Let's begin with the surface the binder covers. Our target is a bacterial Pleckstrin homology domain-containing protein from Brochothrix thermosphacta, and the site is mostly helical: a stretch of hydrophobic side chains, bordered by charged residues and a serine-rich loop.

Here is the target: MSTLKALNDSKSEGLEKILHTINHLSSSNIHIRKHLEVSHRQSFTIYDMLSDAKIGSITANYQADTITIQSQVHSDIRLYTITEPKDYLKLLFYLSDIK

And here is the starting minibinder: DEEEDEDEEEEEEREDFELIREIIALAKVAKELLEIMKKFMKIKIKAAKTKEEAKNIIKESDKEIIEFFKMLFLYIIKMIKKYKKKRKKS

In silico complex, binder last:
Amino acid sequence: MSTLKALNDSKSEGLEKILHTINHLSSSNIHIRKHLEVSHRQSFTIYDMLSDAKIGSITANYQADTITIQSQVHSDIRLYTITEPKDYLKLLFYLSDIK
Amino acid sequence: DEEEDEDEEEEEEREDFELIREIIALAKVAKELLEIMKKFMKIKIKAAKTKEEAKNIIKESDKEIIEFFKMLFLYIIKMIKKYKKKRKKS
Repeated sequence: MSTLKALNDSKSEGLEKILHTINHLSSSNIHIRKHLEVSHRQSFTIYDMLSDAKIGSITANYQADTITIQSQVHSDIRLYTITEPKDYLKLLFYLSDIK
Repeated sequence: DEEEDEDEEEEEEREDFELIREIIALAKVAKELLEIMKKFMKIKIKAAKTKEEAKNIIKESDKEIIEFFKMLFLYIIKMIKKYKKKRKKS
């Protein structure tokens, strides 16, 4: 297993754990489902907890060290560079209040 | 009403337990992220060409760890505020 693959797997695992935490927090009004995982990329779909409507998406690119969050409600795109684990906490702050 | 008081106390204990469970879940994720932080630092140090570069990497890693805990603490305060708001409305 290459060093790069091991790092990307660790980044992917970290993101999944943050999103899992958001799904289990009673204060969140969304739920997030994994959509696709291909090579160095992952995508997730954000749903409104009550209506079950798609309200956004999350796309991670581990080669570019980026996570992009698109809000379909606000027509907004947020880009995060994930070079440090504290950047995952920025996602938690943003996603807990996305509505 | 004694019956209503007892039910309210039980609900408050459940809500406190749920908050503690959520904090514990967050702490587990934070532990994983700190392990990733260590991995990143070690890789950067191995790639360092000079002793000065390695010292700067460690200094920046210490700075990032401090910022990580500051952000985690702020998130926990946010959770507690939301919990207190919910509790007072019920």

The binder has 90 residues and meets the site with two helices. Nothing here is measured: every structure and every effect on binding is computed. We compare each new design with the best so far, which we'll call the working design.

## Design 1: Y75R

The predicted consequence of Y75R is greatly strengthened binding. On the binder's second helix, tyrosine lies against target L25, L92 and F93. Arginine keeps only F93 of these, but adds a salt bridge to target D97. Its long stem and charged tip probably suit this boundary between an aromatic ring and an acid. We carry it forward.

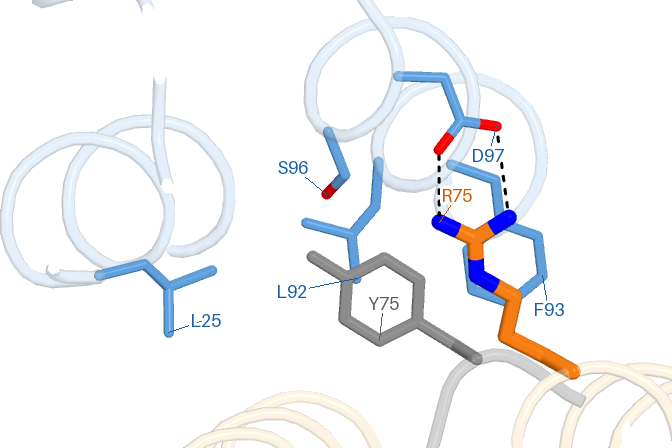
Y75R near target L25, L92, F93 and D97, with the old side chain gray, the new one orange and target residues blue. Throughout, dashed lines are the polar contacts of just the one model drawn; the description keeps to bonds found in a majority of the models.

## Design 2: K39V/F68I/R75H

Now, when it comes to K39V/F68I/R75H, predicted binding gets worse. Valine gives up a salt bridge to target E13, and histidine gives up the one to D97. Binder I68 stays on target L89 while trading P85 for K86. The lost charge pairs are plausible causes, though we can't separate the mutations. The working design stands.

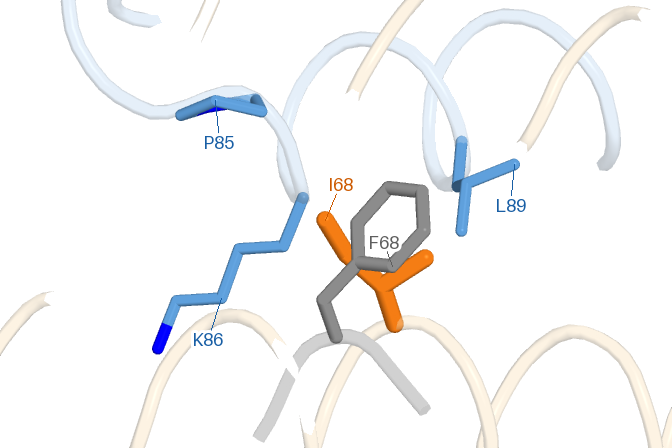
F68I beside target P85, K86 and L89.

## Design 3: E22D/I36M/K55E

With E22D/I36M/K55E, the binder's modelled hold tightens. On the first helix, the shorter aspartate keeps a hydrogen bond to target S27 and adds bonds to the loop backbone at S26 and S27. Binder I36 only grazes the target, whereas flexible methionine settles against its S10, P85 and Y88. Binder position 55 makes no lasting contact either way, so the other two mutations are likelier contributors. We keep all three.

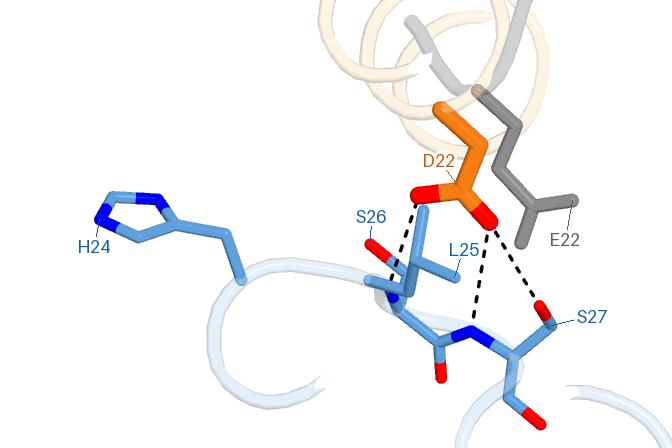
E22D alongside target H24, L25, S26 and S27.

## Design 4: L26F/L33I/M36F

The computed consequence of L26F/L33I/M36F is much weaker binding. Binder F26 meets target L92 and F93 more fully than leucine, and binder I33 adds target P85. But the ring at 36 loses methionine's contacts with target P85 and Y88, and binder D22 loses its hydrogen bonds to target S27. Perhaps the stiffer side chains shift how the helix sits. We discard these mutations.

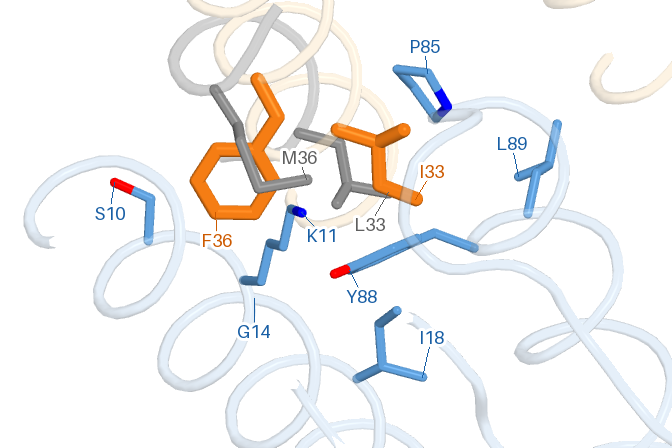
M36F and L33I among target S10, G14, P85, Y88 and L89.

## Design 5: E18N

As for E18N, predicted binding stays about where it was. Both side chains rest against target S26, suggesting that this contact doesn't need a negative charge. We stay with glutamate.

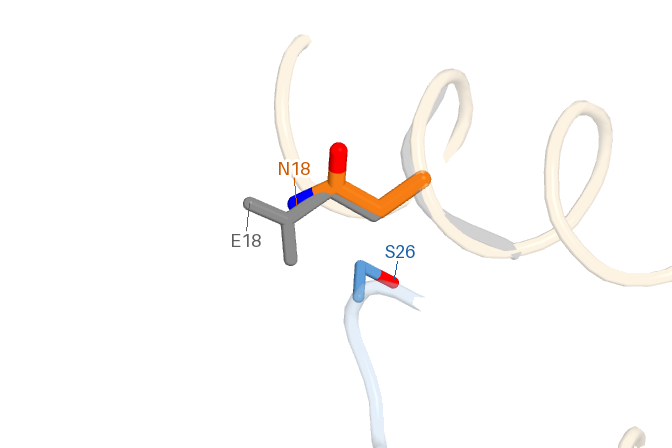
E18N next to target S26.

## Design 6: R21L/F40A/R75M

With R21L/F40A/R75M, the predicted hold loosens sharply. The binder can't be placed reliably, so we can only consider what is removed. In the working design, which we retain, R21 hydrogen-bonds to the backbone of target H24, F40 covers target L7, S10, K11 and P85, and R75 pairs with target D97. Leucine and methionine can't supply those polar interactions, and alanine lacks the ring's reach.

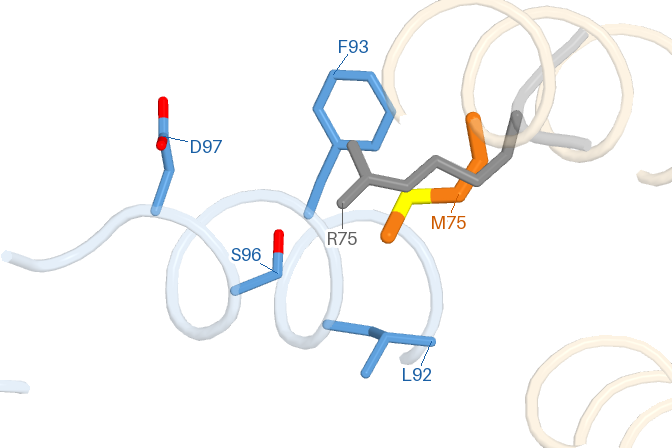
R75M near target L92, F93, S96 and D97.

## Design 7: D22R/M37L/R75M

The expected consequence of D22R/M37L/R75M is severely weakened binding. The new contacts are uncertain, including whether leucine takes over from binder M37 on target P85. A long, positive side chain replaces the short acid at the target's serine loop, and position 75 can no longer pair with target D97. Either could hurt, and we keep none of this.

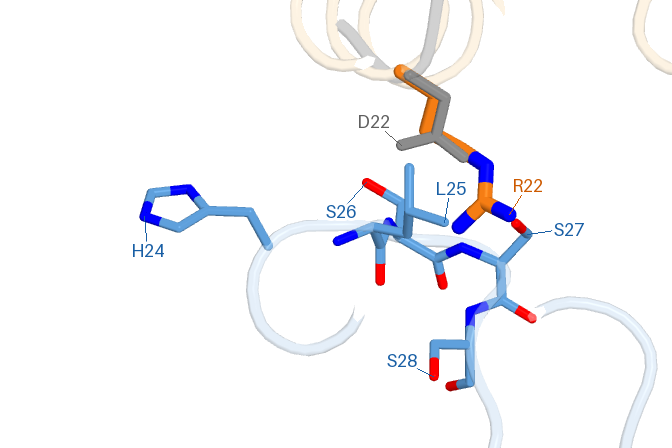
D22R, laid onto the working design's pose, beside target H24 through S28.

## Design 8: L33D/R75M/K78R

When it comes to L33D/R75M/K78R, predicted binding gets far worse, with no dependable arrangement to inspect. Binder L33 normally sits on target Y88 and L89, where burying an acid is probably costly. Binder R75 and K78 both pair with target D97, and only position 78 stays positive. We return to the working design.

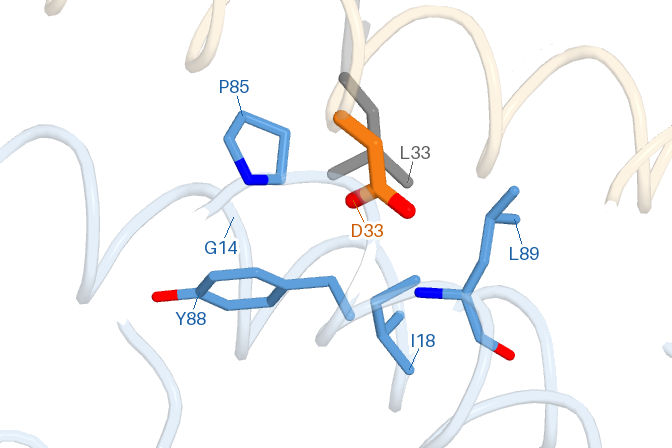
L33D, overlaid on the working design's pose, among target I18, P85, Y88 and L89.

## Design 9: E18H/V29D/L33I

With E18H/V29D/L33I, the computed hold loosens. Histidine keeps the contact with target S26, and isoleucine adds target P85 to Y88 and L89. Binder V29 lies against target K17, I18 and T21; aspartate hydrogen-bonds to T21 and touches L92 but leaves K17 and I18. That bond may not repay the cost of stripping water from a charge. We pass over this design.

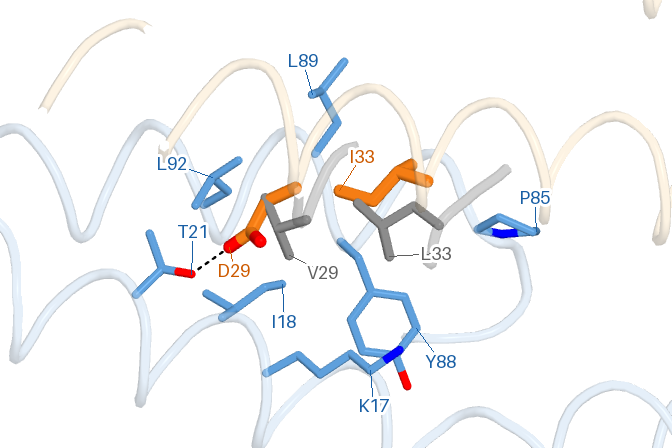
V29D and L33I facing target I18, T21, Y88, L89 and L92.

## Design 10: L33V

The predicted consequence of L33V is greatly weakened binding, and here one mutation is responsible. Leucine reaches target Y88 and L89, while valine, a carbon shorter, touches only P85. Being hydrophobic apparently isn't enough without the right reach and shape. Leucine stays.

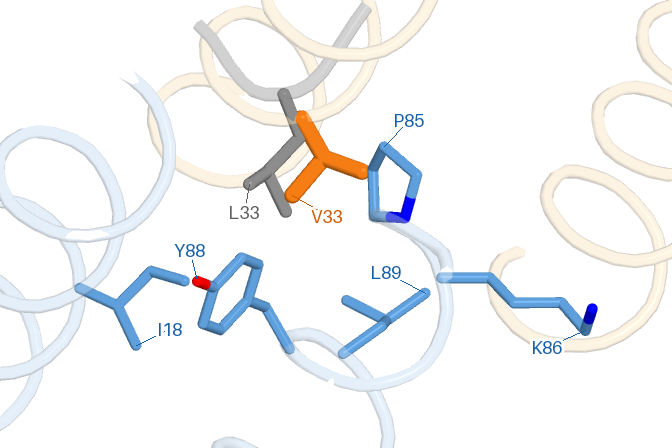
L33V beside target P85, Y88 and L89.

## Design 11: E32I/M37N/F68I

Turning to E32I/M37N/F68I, modelled binding gets better. Binder E32 leans on target K17, and isoleucine extends that contact to I18. Asparagine keeps methionine's contact with target P85, while binder I68 keeps target K86 but loses L89. Added hydrophobic packing at 32 is a reasonable explanation, though it isn't tested alone. This becomes the working design.

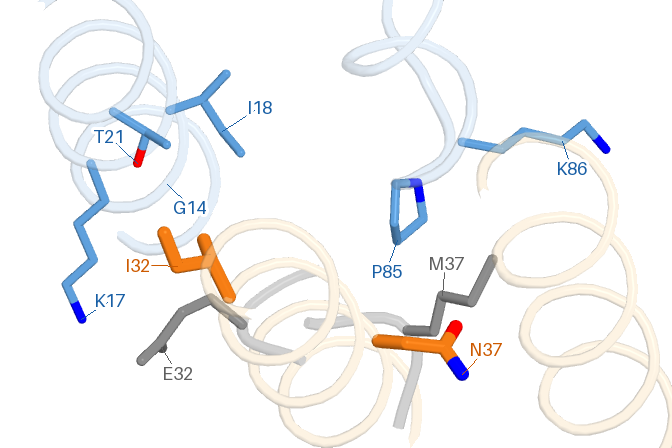
E32I and M37N near target K17, I18 and P85.

## Design 12: V29I/L33W/M36A

With V29I/L33W/M36A, the expected hold loosens drastically, and no trustworthy placement emerges. In the working design, V29 meets target I18, T21 and L92, while L33 and M36 share target P85 and Y88. Tryptophan may crowd this central patch, and alanine may leave a hollow beside it. We drop all three mutations.

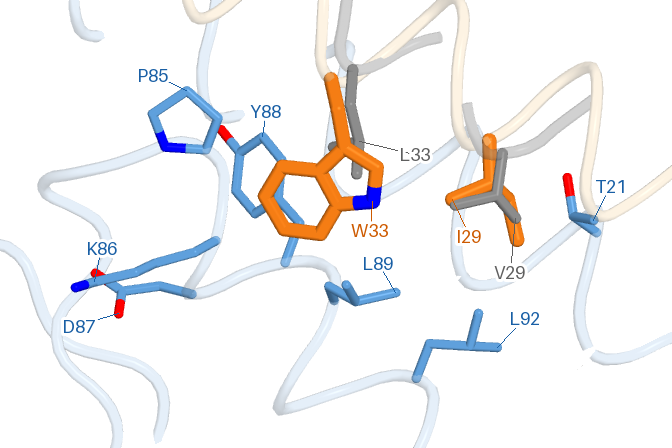
L33W and V29I among target T21, P85, Y88, L89 and L92.

## Design 13: A25L/V29F/R75N

The computed consequence of A25L/V29F/R75N is weakened binding. Binder A25 touches only the target's L25, and leucine adds target T21 and H24. Phenylalanine also spreads further than valine, reaching target I22, Y88 and L89. Asparagine keeps target F93 but loses the D97 salt bridge. That loss, or crowding by the ring, may outweigh the added packing. The working design is unchanged.

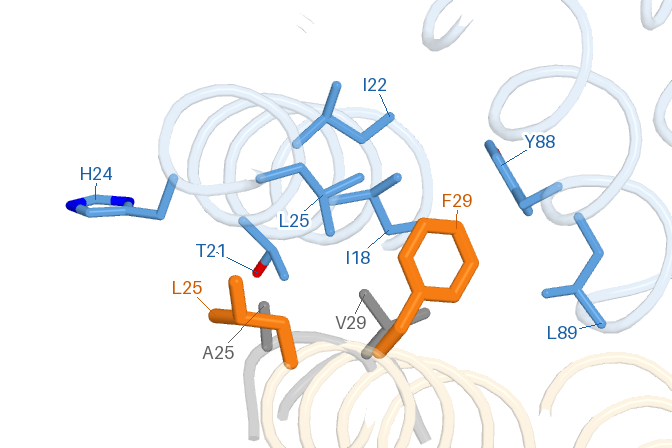
V29F and A25L against target I18, T21, L25, Y88 and L89.

## Design 14: E18Q/A25S/E67G

Now, with E18Q/A25S/E67G, predicted binding stays roughly where it was. Glutamine preserves the contact with target S26, and serine the one with target L25. Glycine gives up most of glutamate's contact with target K86, at no evident net cost. We don't adopt these.

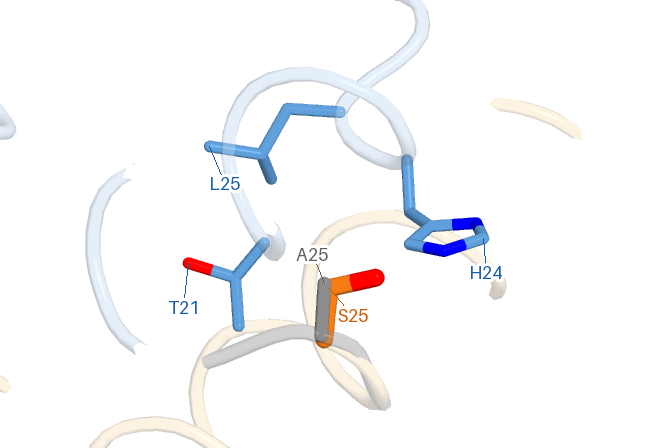
A25S beside target T21, H24 and L25.

## Design 15: E35K

With E35K, the modelled hold is essentially unchanged. Glutamate only brushes target K17, and lysine finds no stable partner, which probably explains why reversing the charge matters so little. We keep glutamate.

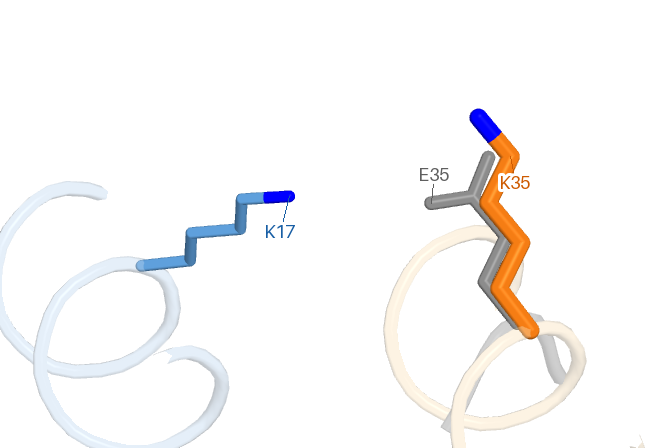
E35K near target K17.

## Design 16: A25V/N37L/E67D

The predicted consequence of A25V/N37L/E67D is strengthened binding. Valine extends alanine's contact with target L25 to T21 and S26. Leucine replaces asparagine on target P85, a natural match for proline's nonpolar ring. Aspartate forms a salt bridge with target K86, which glutamate merely rests against. Binder R21 also gains hydrogen bonds to the target backbone at L25 and S26. Any of these could contribute, and we keep the whole set.

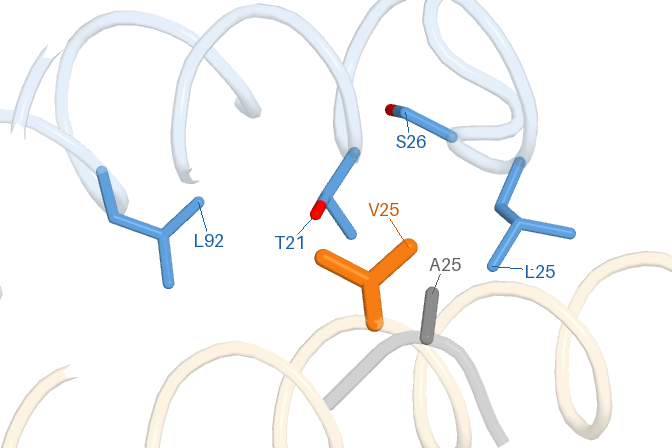
A25V among target T21, L25, S26 and L92.

## What the target wants

Design 16 is the best overall, with a confidently modelled interface and far better predicted binding than the start. It carries E22D/A25V/E32I/I36M/M37L/K55E/E67D/F68I/Y75R.

Here is its sequence: DEEEDEDEEEEEEREDFELIRDIIVLAKVAKILLEMLKKFMKIKIKAAKTKEEAENIIKESDKEIIDIFKMLFLRIIKMIKKYKKKRKKS

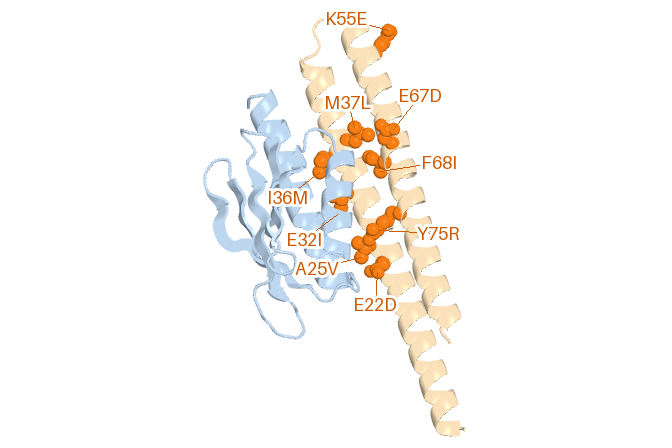
The whole final complex, with the target pale blue, the binder pale orange and side chains that differ from the start as orange spheres.

The predictions favor a fitted hydrophobic face along the binder's first helix. At its center is L33, on target Y88 and L89. Around it, binder V25, V29 and I32 cover the target helix bearing I18 and T21, binder M36 and L37 meet target P85, and binder F40 and I43 reach target L7.

At the borders, they favor polar partners. The clearest is arginine at 75, lying on target F93 and pairing with D97. The best design also offers short acids at 22, for the target's serine loop, and at 67, for target K86. Only the preferences at 33 and 75 rest on single mutations; the others are inferred from contacts and combined changes. Binder positions 18 and 35 look tolerant.

Above all, the predictions argue against shortening L33 or giving up R75. More tentatively, they disfavor acids or large rings at 29 and 33, phenylalanine or alanine at 36, alanine at 40, and arginine at 22.